Researcher: Which surface of the target does this antibody Fv cover?

Modeller: It covers a patch of helices and loops on an AlpA family phage regulatory protein, where hydrophobic side chains lie beside arginines and small polar residues. All structures and outcomes here are computed, not measured experimentally.

Researcher: The target sequence is: MSTTFISPTPEQRLQVLRNYGEQGDRLVRERERQRITSISRSTAWKLEQVGKFPQRKSIGLKSCGWLLSDLLCWINER

The starting heavy and light chains, each numbered sequentially, are: VH: QVQLVQSGAEVKKPGASVKVSCKAFGYTPINLPIHWVRQAPGQGLEWVGWILLGFGLTNYAQKFQGRVTMTRDTSISTAYMELSRLRSDDTAVYYCARGEPFIGGLAIWGQGTMVTVSS VL: DIQMTQSPSSVSASVGDRVTIACRASESVEDFLNWYQQRPGKAPQLLIYAASRLHSGVPSRFSGSGSGTDFTLTINSLQPEDFATYYCQQSYDDAQTFGGGTKLEIK

Structure prediction before any mutation:
């Protein structure tokens, strides 16, 4: 079984945000997502399609983003 | 704090293969790519590829497709680059490098590994 | 692959001078453009990321500008330690290509 991304618990989210000096969670758009994870849009999309990357959240208008805590947990997985 | 330490210099004959290691010390997120970049004597920097340690996912420069293989051992936080069918123009210093979260560039570099290909 | 073209390939300058180095991408890389300094015999060091953001510890005499395809690195009031080779690099695509480099030499 490949490494499927599992949504972090509230405790895990708080810890990872503190580890990176972030005061709270937020939604992160594509440009900043690439800066945080260092992988291209196409690579992130491919991993997302097979459950190996955090799922995007709809912001309701015409945009989407990721929770910062999801991205930070993903880069530190295991 | 974070440090990338590479294996030592190699001297190889044409047709051989070389495998260079890059060990990460300190806090090392496994899902940030490790890049390999080479520099022939007196020449510029040339991107070879990257590997994502957590999944072993790789991307190689087209020039190296079929000759380069990047692997990892996550238990010792080490990335490897193997280049096969060596020729004299593969003589270069090979660097590993990594970004940091929130920074889009390669903030952390290994010391470089000189690979010399000569008969 | 996205091609990165730097100019000039070399420049001679004196301490105190202002130096500008150009980098052009063959297609838009948005602001995913990084600058590196390399001193002889040393690994490259990140100077600027996201086209214009100074990496930690980089002196304020360094600045970057541009977006899309055309970018510049500027060094104000050149210091002796700034004589090195400078590279741009795009990190927009998976194949993260470098420019050919600009060697900055003391006049």
């Amino acid at each position: 079984m490949s490494t499927t991304f599992i949504s972090p618990t509230p405790e895990q989210r708080l810890q990872v945000l503190r580890n990176y000096g972030e005061q709270g969670d937020r939604l992160v758009r594509e440009r900043e997502r690439q800066r945080i994870t260092s992988i291209s849009r196409s690579t992130a999309w491919k991993l997302e399609q097979v459950g190996k990357f955090p799922q995007r959240k709809s912001i309701g208008l015409k945009s989407c983003g990721w929770l910062l805590s999801d991205l930070l947990c993903w880069i530190n997985e295991r | 704090q974070v440090q990338l330490v590479q294996s030592g210099a190699e001297v190889k004959k044409p047709g051989a293969s070389v495998k260079v290691s890059c060990k990460a010390f300190g806090y090392t997120p496994i899902n940030l790519p490790i890049h390999w970049v080479r520099q022939a004597p007196g020449q510029g920097l040339e991107w070879v590829g990257w590997i994502l340690l957590g999944f072993g996912l790789t991307n190689y420069a087209q020039k190296f497709q079929g000759r380069v293989t990047m692997t990892r051992d996550t238990s010792i936080s080490t990335a490897y680059m193997e280049l096969s069918r060596l020729r004299s123009d593969d003589t270069a210093v090979y660097y590993c490098a990594r970004g940091e979260p929130f920074i889009g560039g390669l903030a952390i570099w290994g010391q470089g590994t000189m690979v010399t290909v000569s008969s | 692959d996205i091609q990165m073209t730097q100019s000039p390939s070399s420049v001679s300058a004196s301490v105190g001078d202002r130096v500008t180095i150009a980098c052009r991408a063959s297609e838009s890389v948005e602001d995913f453009l990084n600058w590196y300094q390399q001193r002889p015999g040393k690994a490259p060091q990140l100077l600027i990321y996201a086209a214009s953001r100074l990496h930690s510890g980089v002196p304020s005499r360094f600045s970057g500008s541009g977006s899309g395809t055309d970018f510049t690195l500027t060094i104000n009031s050149l210091q002796p330690e700034d004589f090195a080779t400078y590279y741009c690099q795009q990190s927009y695509d998976d194949a993260q290509t470098f420019g050919g480099g600009t060697k900055l030499e003391i006049k």

Is heavy G99A a neutral change as far as binding goes?

Modeller: No, it's predicted to be beneficial, and this design becomes the current lead. In CDR-H3, glycine has no stable target contact, and alanine only grazes target S38. That explains little, though replacing glycine may make the loop less flexible.

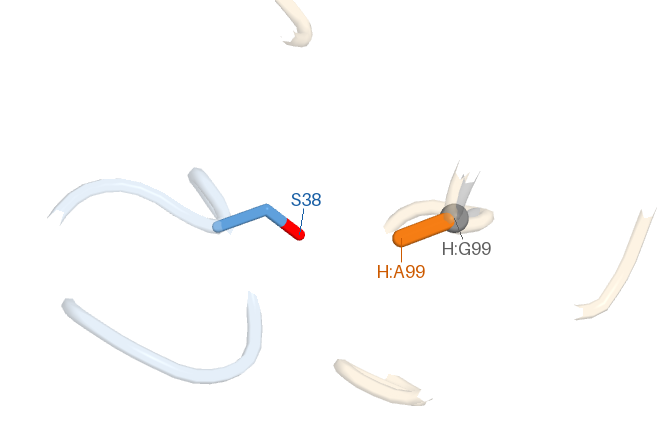
Heavy G99A beside target S38, with the old side chain gray, the new one orange and target residues blue. Throughout, dashed lines are the polar contacts of just the one model drawn; the text counts only contacts that most of the models share.

Researcher: How does heavy L57I affect the thermodynamic favourability of binding?

Modeller: It's essentially unaffected in the prediction, so the current lead stays. The CDR-H2 leucine brushes target T43 and L47, while isoleucine rests against L47, with no evident gain from the closer fit.

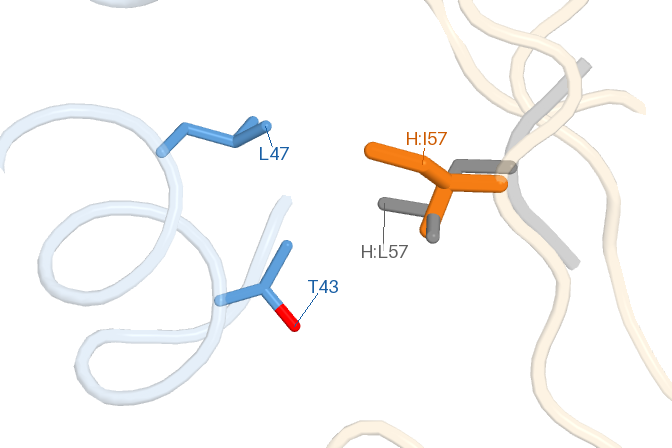
Heavy L57I with target T43 and L47.

Researcher: Heavy N31I/F55R: good idea or bad idea for binding?

Modeller: Bad idea; predicted binding drops sharply. In CDR-H1, heavy N31 nestles against target W74 and I75 and hydrogen-bonds to their backbones, whereas isoleucine just touches target N76. Neighbouring heavy P29 and I30 lose contacts too. In CDR-H2, arginine keeps phenylalanine's contact with target W74, loses K52, and hydrogen-bonds to T3 and W74. A loosened CDR-H1 is a plausible cause, but the swaps can't be judged separately.

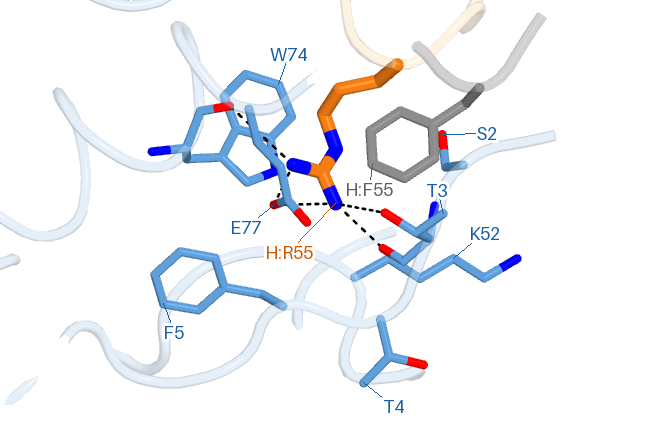
Heavy F55R with target residues including T3, K52 and W74.

Researcher: Is heavy I30T neutral for binding?

Modeller: Yes, it's predicted to be neutral, and isn't kept. Isoleucine lies against target E77 and R78; threonine instead hydrogen-bonds to the E77 backbone. Both make the same backbone bond to target I75, which may matter more than the side chain.

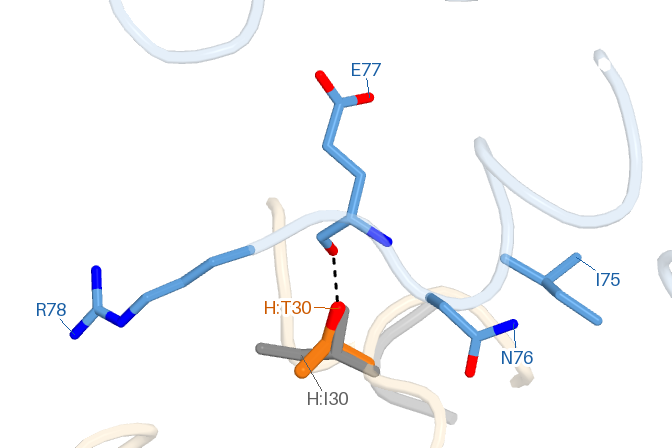
Heavy I30T with target I75, N76, E77 and R78.

Researcher: What does light R53K do to the favourability of binding?

Modeller: Computed favourability holds level, so arginine stays. This CDR-L2 residue puts a positive charge near target R35. Lysine makes no lasting contact, but removing that close approach brings no apparent benefit.

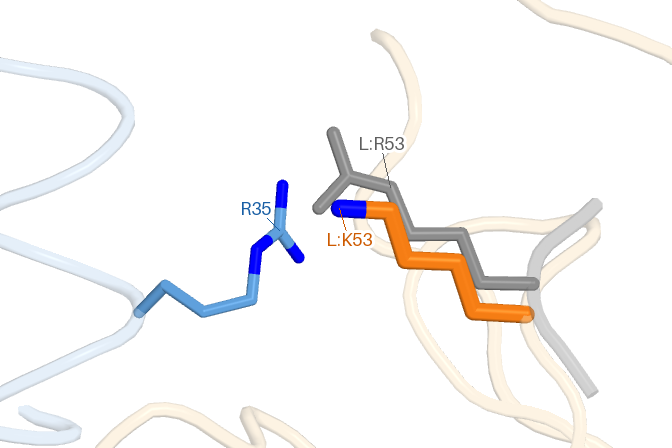
Light R53K with target R35.

Researcher: Is heavy L32M/L52H a good idea or a bad one?

Modeller: A bad one; modelled binding weakens. In CDR-H1, methionine keeps leucine's contact with target I75 but loses T37. In CDR-H2, leucine sits against target I39, while the more polar histidine only skims L47 and W74. New polar contacts from light D31 and D94 apparently don't offset the poorer packing, and neither swap can be blamed alone.

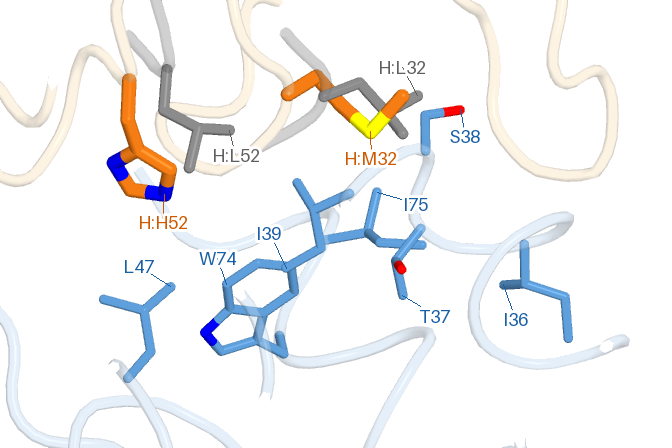
Heavy L32M/L52H with target residues including T37, I39, W74 and I75.

Researcher: Does light S91G leave binding unchanged?

Modeller: Yes, roughly, by prediction, and the current lead stands. This CDR-L3 position hydrogen-bonds to target Q34 through its backbone, which glycine also does.

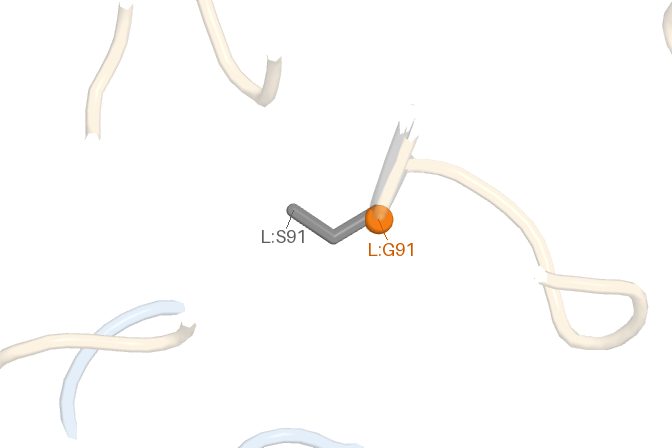
Light S91G, with no target residue near enough to be drawn.

Researcher: How does binding favourability respond to light D31A?

Modeller: It's predicted to go down. The CDR-L1 aspartate forms a salt bridge with target R35, while alanine has no consistent partner, and light A50 loses its contact with that arginine too. The charge pairing appears to matter.

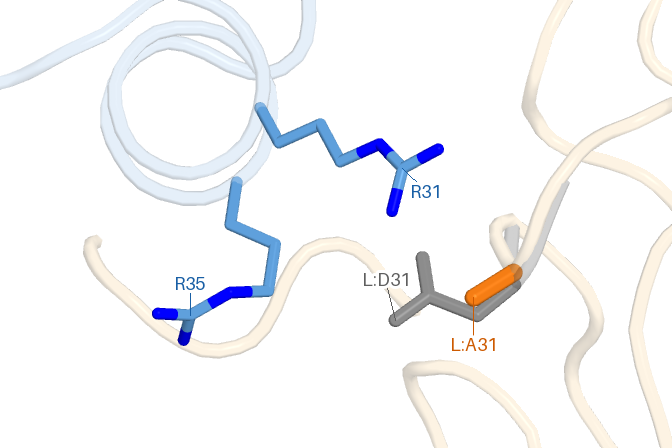
Light D31A with target R31 and R35.

Researcher: Light D94H: good or bad for binding?

Modeller: Bad; expected binding falls steeply. The CDR-L3 aspartate hydrogen-bonds to target S40 and T43, whose hydroxyls suit a compact carboxylate. The histidine design can't be placed reliably on the target, so losing those bonds is only a possible explanation.

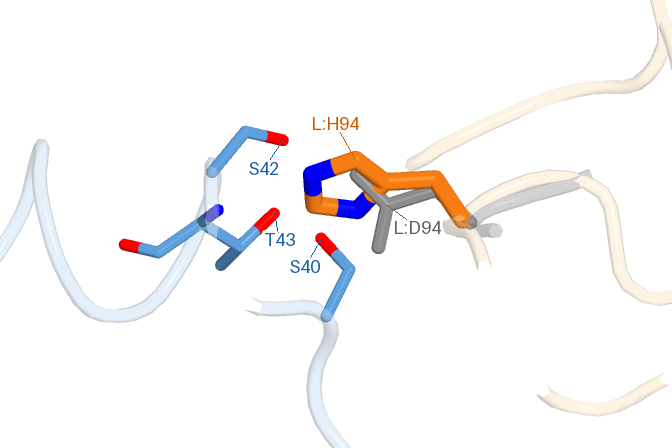
Light D94H laid onto the earlier design's pose, with target S40, S42 and T43.

Researcher: Is heavy P101Y a neutral swap?

Modeller: No, it's predicted to be detrimental. The CDR-H3 proline sits against target Y20 and I75. Tyrosine also reaches I36 and L72, but heavy F102 loses target L72 and light A50 loses target R35. The larger ring may compete with its neighbour for the same hydrophobic surface.

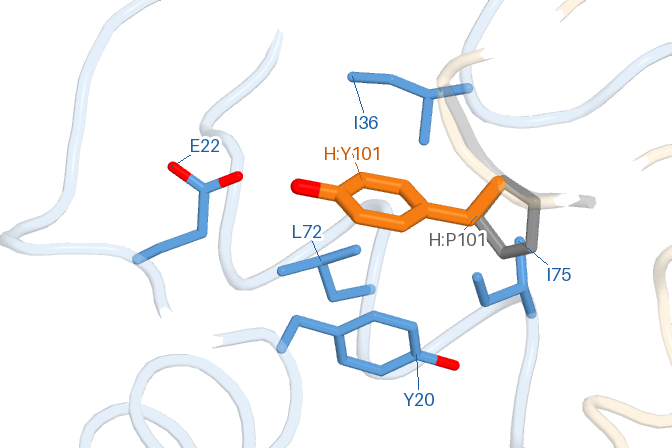
Heavy P101Y with target Y20, E22, I36, L72 and I75.

Researcher: How is the favourability of binding affected by light F32L?

Modeller: It goes down in the model. The CDR-L1 phenylalanine lies against target R31 and Q34, whereas leucine contacts Q34 and R35. Heavy F102 and G104 gain backbone hydrogen bonds to target R35, but light D31 loses its salt bridge there. The ring may help keep that charged pair aligned.

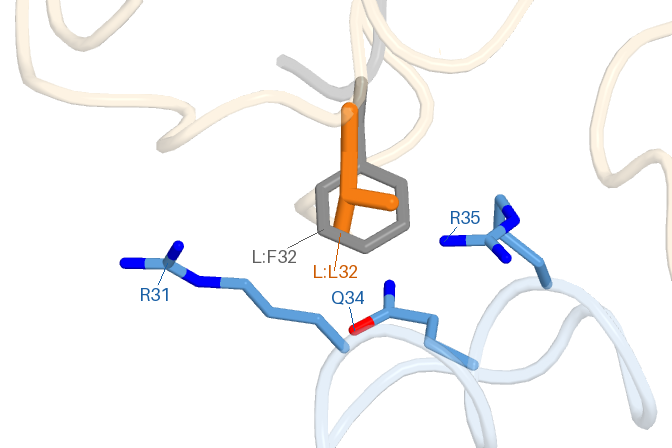
Light F32L with target R31, Q34 and R35.

Researcher: Light Y92H: good idea or bad?

Modeller: Neither, really. Predicted binding holds steady, and tyrosine stays. Both residues bond to target Q34 through the CDR-L3 backbone, so the choice of ring seems secondary.

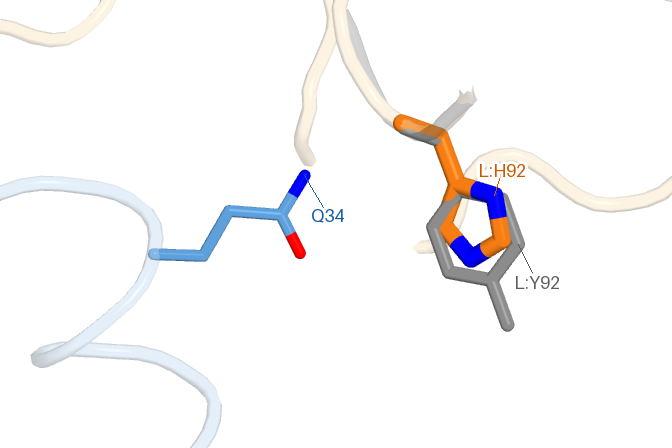
Light Y92H with target Q34.

Researcher: Is heavy I103P neutral as far as binding goes?

Modeller: No, it's computed to be detrimental. Isoleucine only brushes target R35, and proline has no persistent contact. However, adjacent heavy F102 loses its backbone bond to that arginine, and light A50 loses contact with it. Proline's restricted backbone probably distorts this part of CDR-H3.

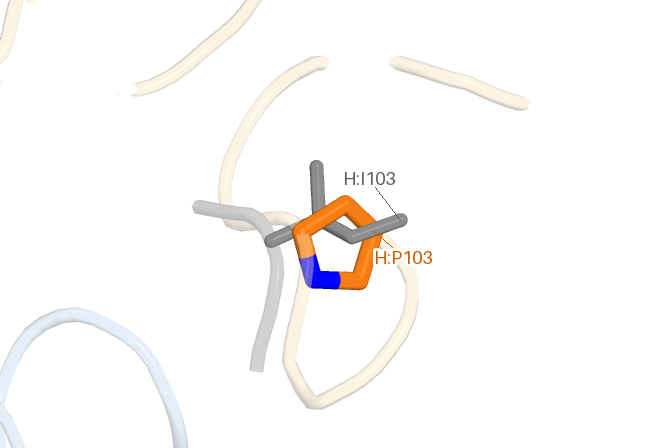
Heavy I103P, with no target residue close enough to show.

Researcher: What happens to binding favourability with heavy L32I/light D93T?

Modeller: It's predicted to go up, and both swaps join heavy G99A in the current lead. Heavy I32 keeps leucine's contact with target I75 but loses T37. Light position 93, in CDR-L3, grazes target S40 before and after, and light A50 loses target R35. These contacts don't explain the gain, and neither swap can take sole credit.

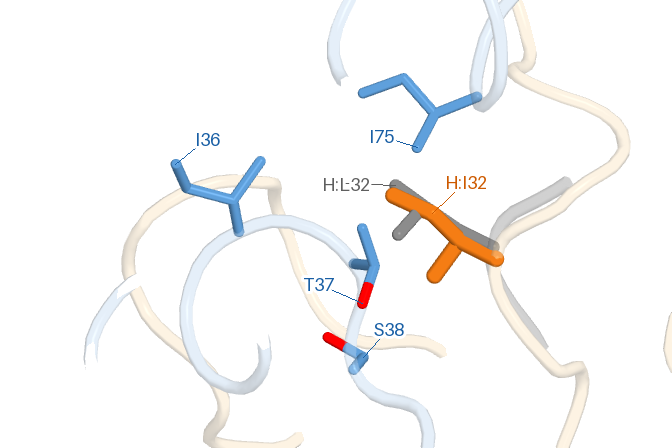
Heavy L32I with target I36, T37, S38 and I75.

Researcher: Heavy A99Y: good or bad idea for binding?

Modeller: Neither; modelled binding is about the same, so alanine stays. Tyrosine presses against target S38, which alanine only skims, while heavy L52 loses target I39. That fits a benefit from replacing glycine here, with nothing further from bulk.

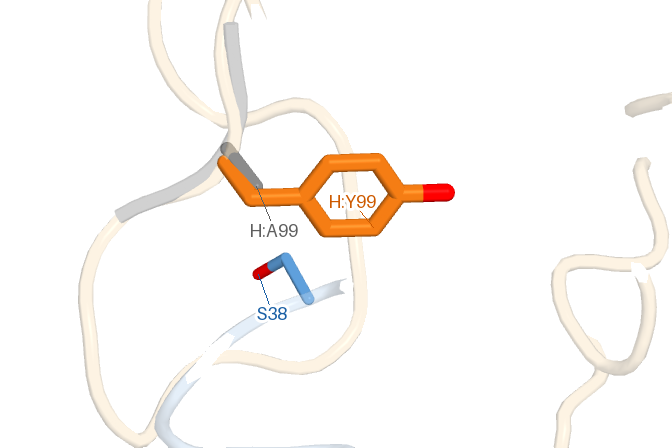
Heavy A99Y with target S38.

Researcher: Is light S91T a neutral change?

Modeller: Yes, neutral in the prediction, and it isn't carried forward. The backbone bond to target Q34 survives, as it does with glycine, although heavy W50 loses contact with target T43.

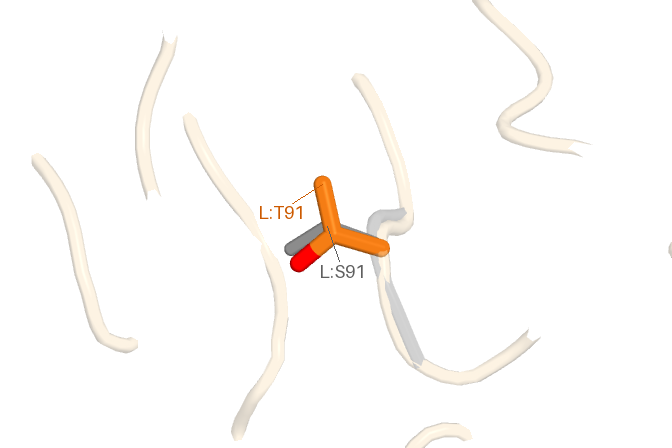
Light S91T, with no target residue within drawing distance.

Researcher: How does heavy F55L affect the favourability of binding?

Modeller: Predicted favourability rises, making this design the current lead. Phenylalanine lies against target S2, K52 and W74; leucine settles against L47 instead, while heavy L52 loses target I39. The smaller aliphatic side chain may fit better beside that target leucine than the ring does among its partly polar neighbours.

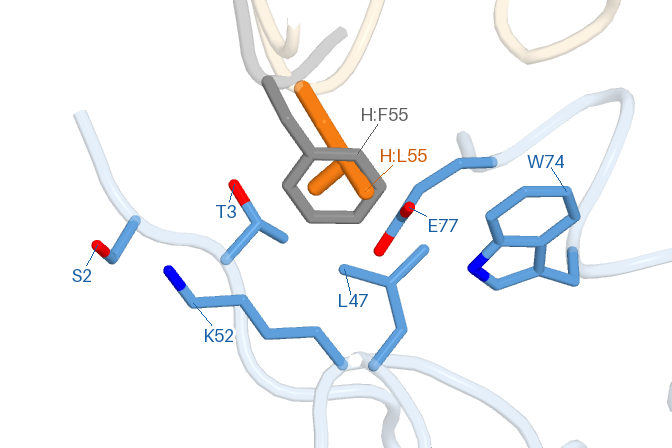
Heavy F55L with target residues including S2, L47, K52 and W74.

Researcher: Which design ranks best overall?

Modeller: The one carrying heavy L32I/F55L/G99A and light D93T. Its predicted binding is far better than the start's, and its interface is modelled with confidence.

Its sequence is: VH: QVQLVQSGAEVKKPGASVKVSCKAFGYTPINIPIHWVRQAPGQGLEWVGWILLGLGLTNYAQKFQGRVTMTRDTSISTAYMELSRLRSDDTAVYYCARAEPFIGGLAIWGQGTMVTVSS VL: DIQMTQSPSSVSASVGDRVTIACRASESVEDFLNWYQQRPGKAPQLLIYAASRLHSGVPSRFSGSGSGTDFTLTINSLQPEDFATYYCQQSYTDAQTFGGGTKLEIK

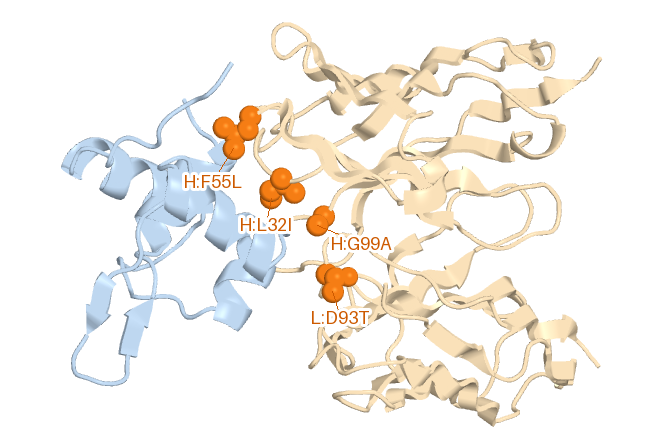
The whole final complex, with the target pale blue, the binder pale orange and side chains that differ from the start as orange spheres.

Researcher: What does this target want from a binder?

Modeller: On the heavy chain, the predictions favour well-fitted hydrophobic side chains: compact P101 against target Y20 and I75, aromatic F102 against target Y20, I36, L68 and L72, and aliphatic residues at 55 and 57 against target L47. Alanine is preferred to glycine at heavy 99. Heavy N31 bonds to the backbone of target W74 and I75, though its importance is inferred from a paired swap. Heavy I32 and light T93 are likewise supported only together.

On the light chain, the favoured design has acidic E30 and D31 facing target R31 and R35, aromatic F32 beside them, and D94 bonding to target S40 and T43. Backbone contacts at light 91, light 92 and heavy 30 tolerate the alternatives tried. The predictions argue against removing the light D31 or D94 carboxylate, shrinking light F32 to leucine, crowding heavy 101 with tyrosine, or putting proline at heavy 103.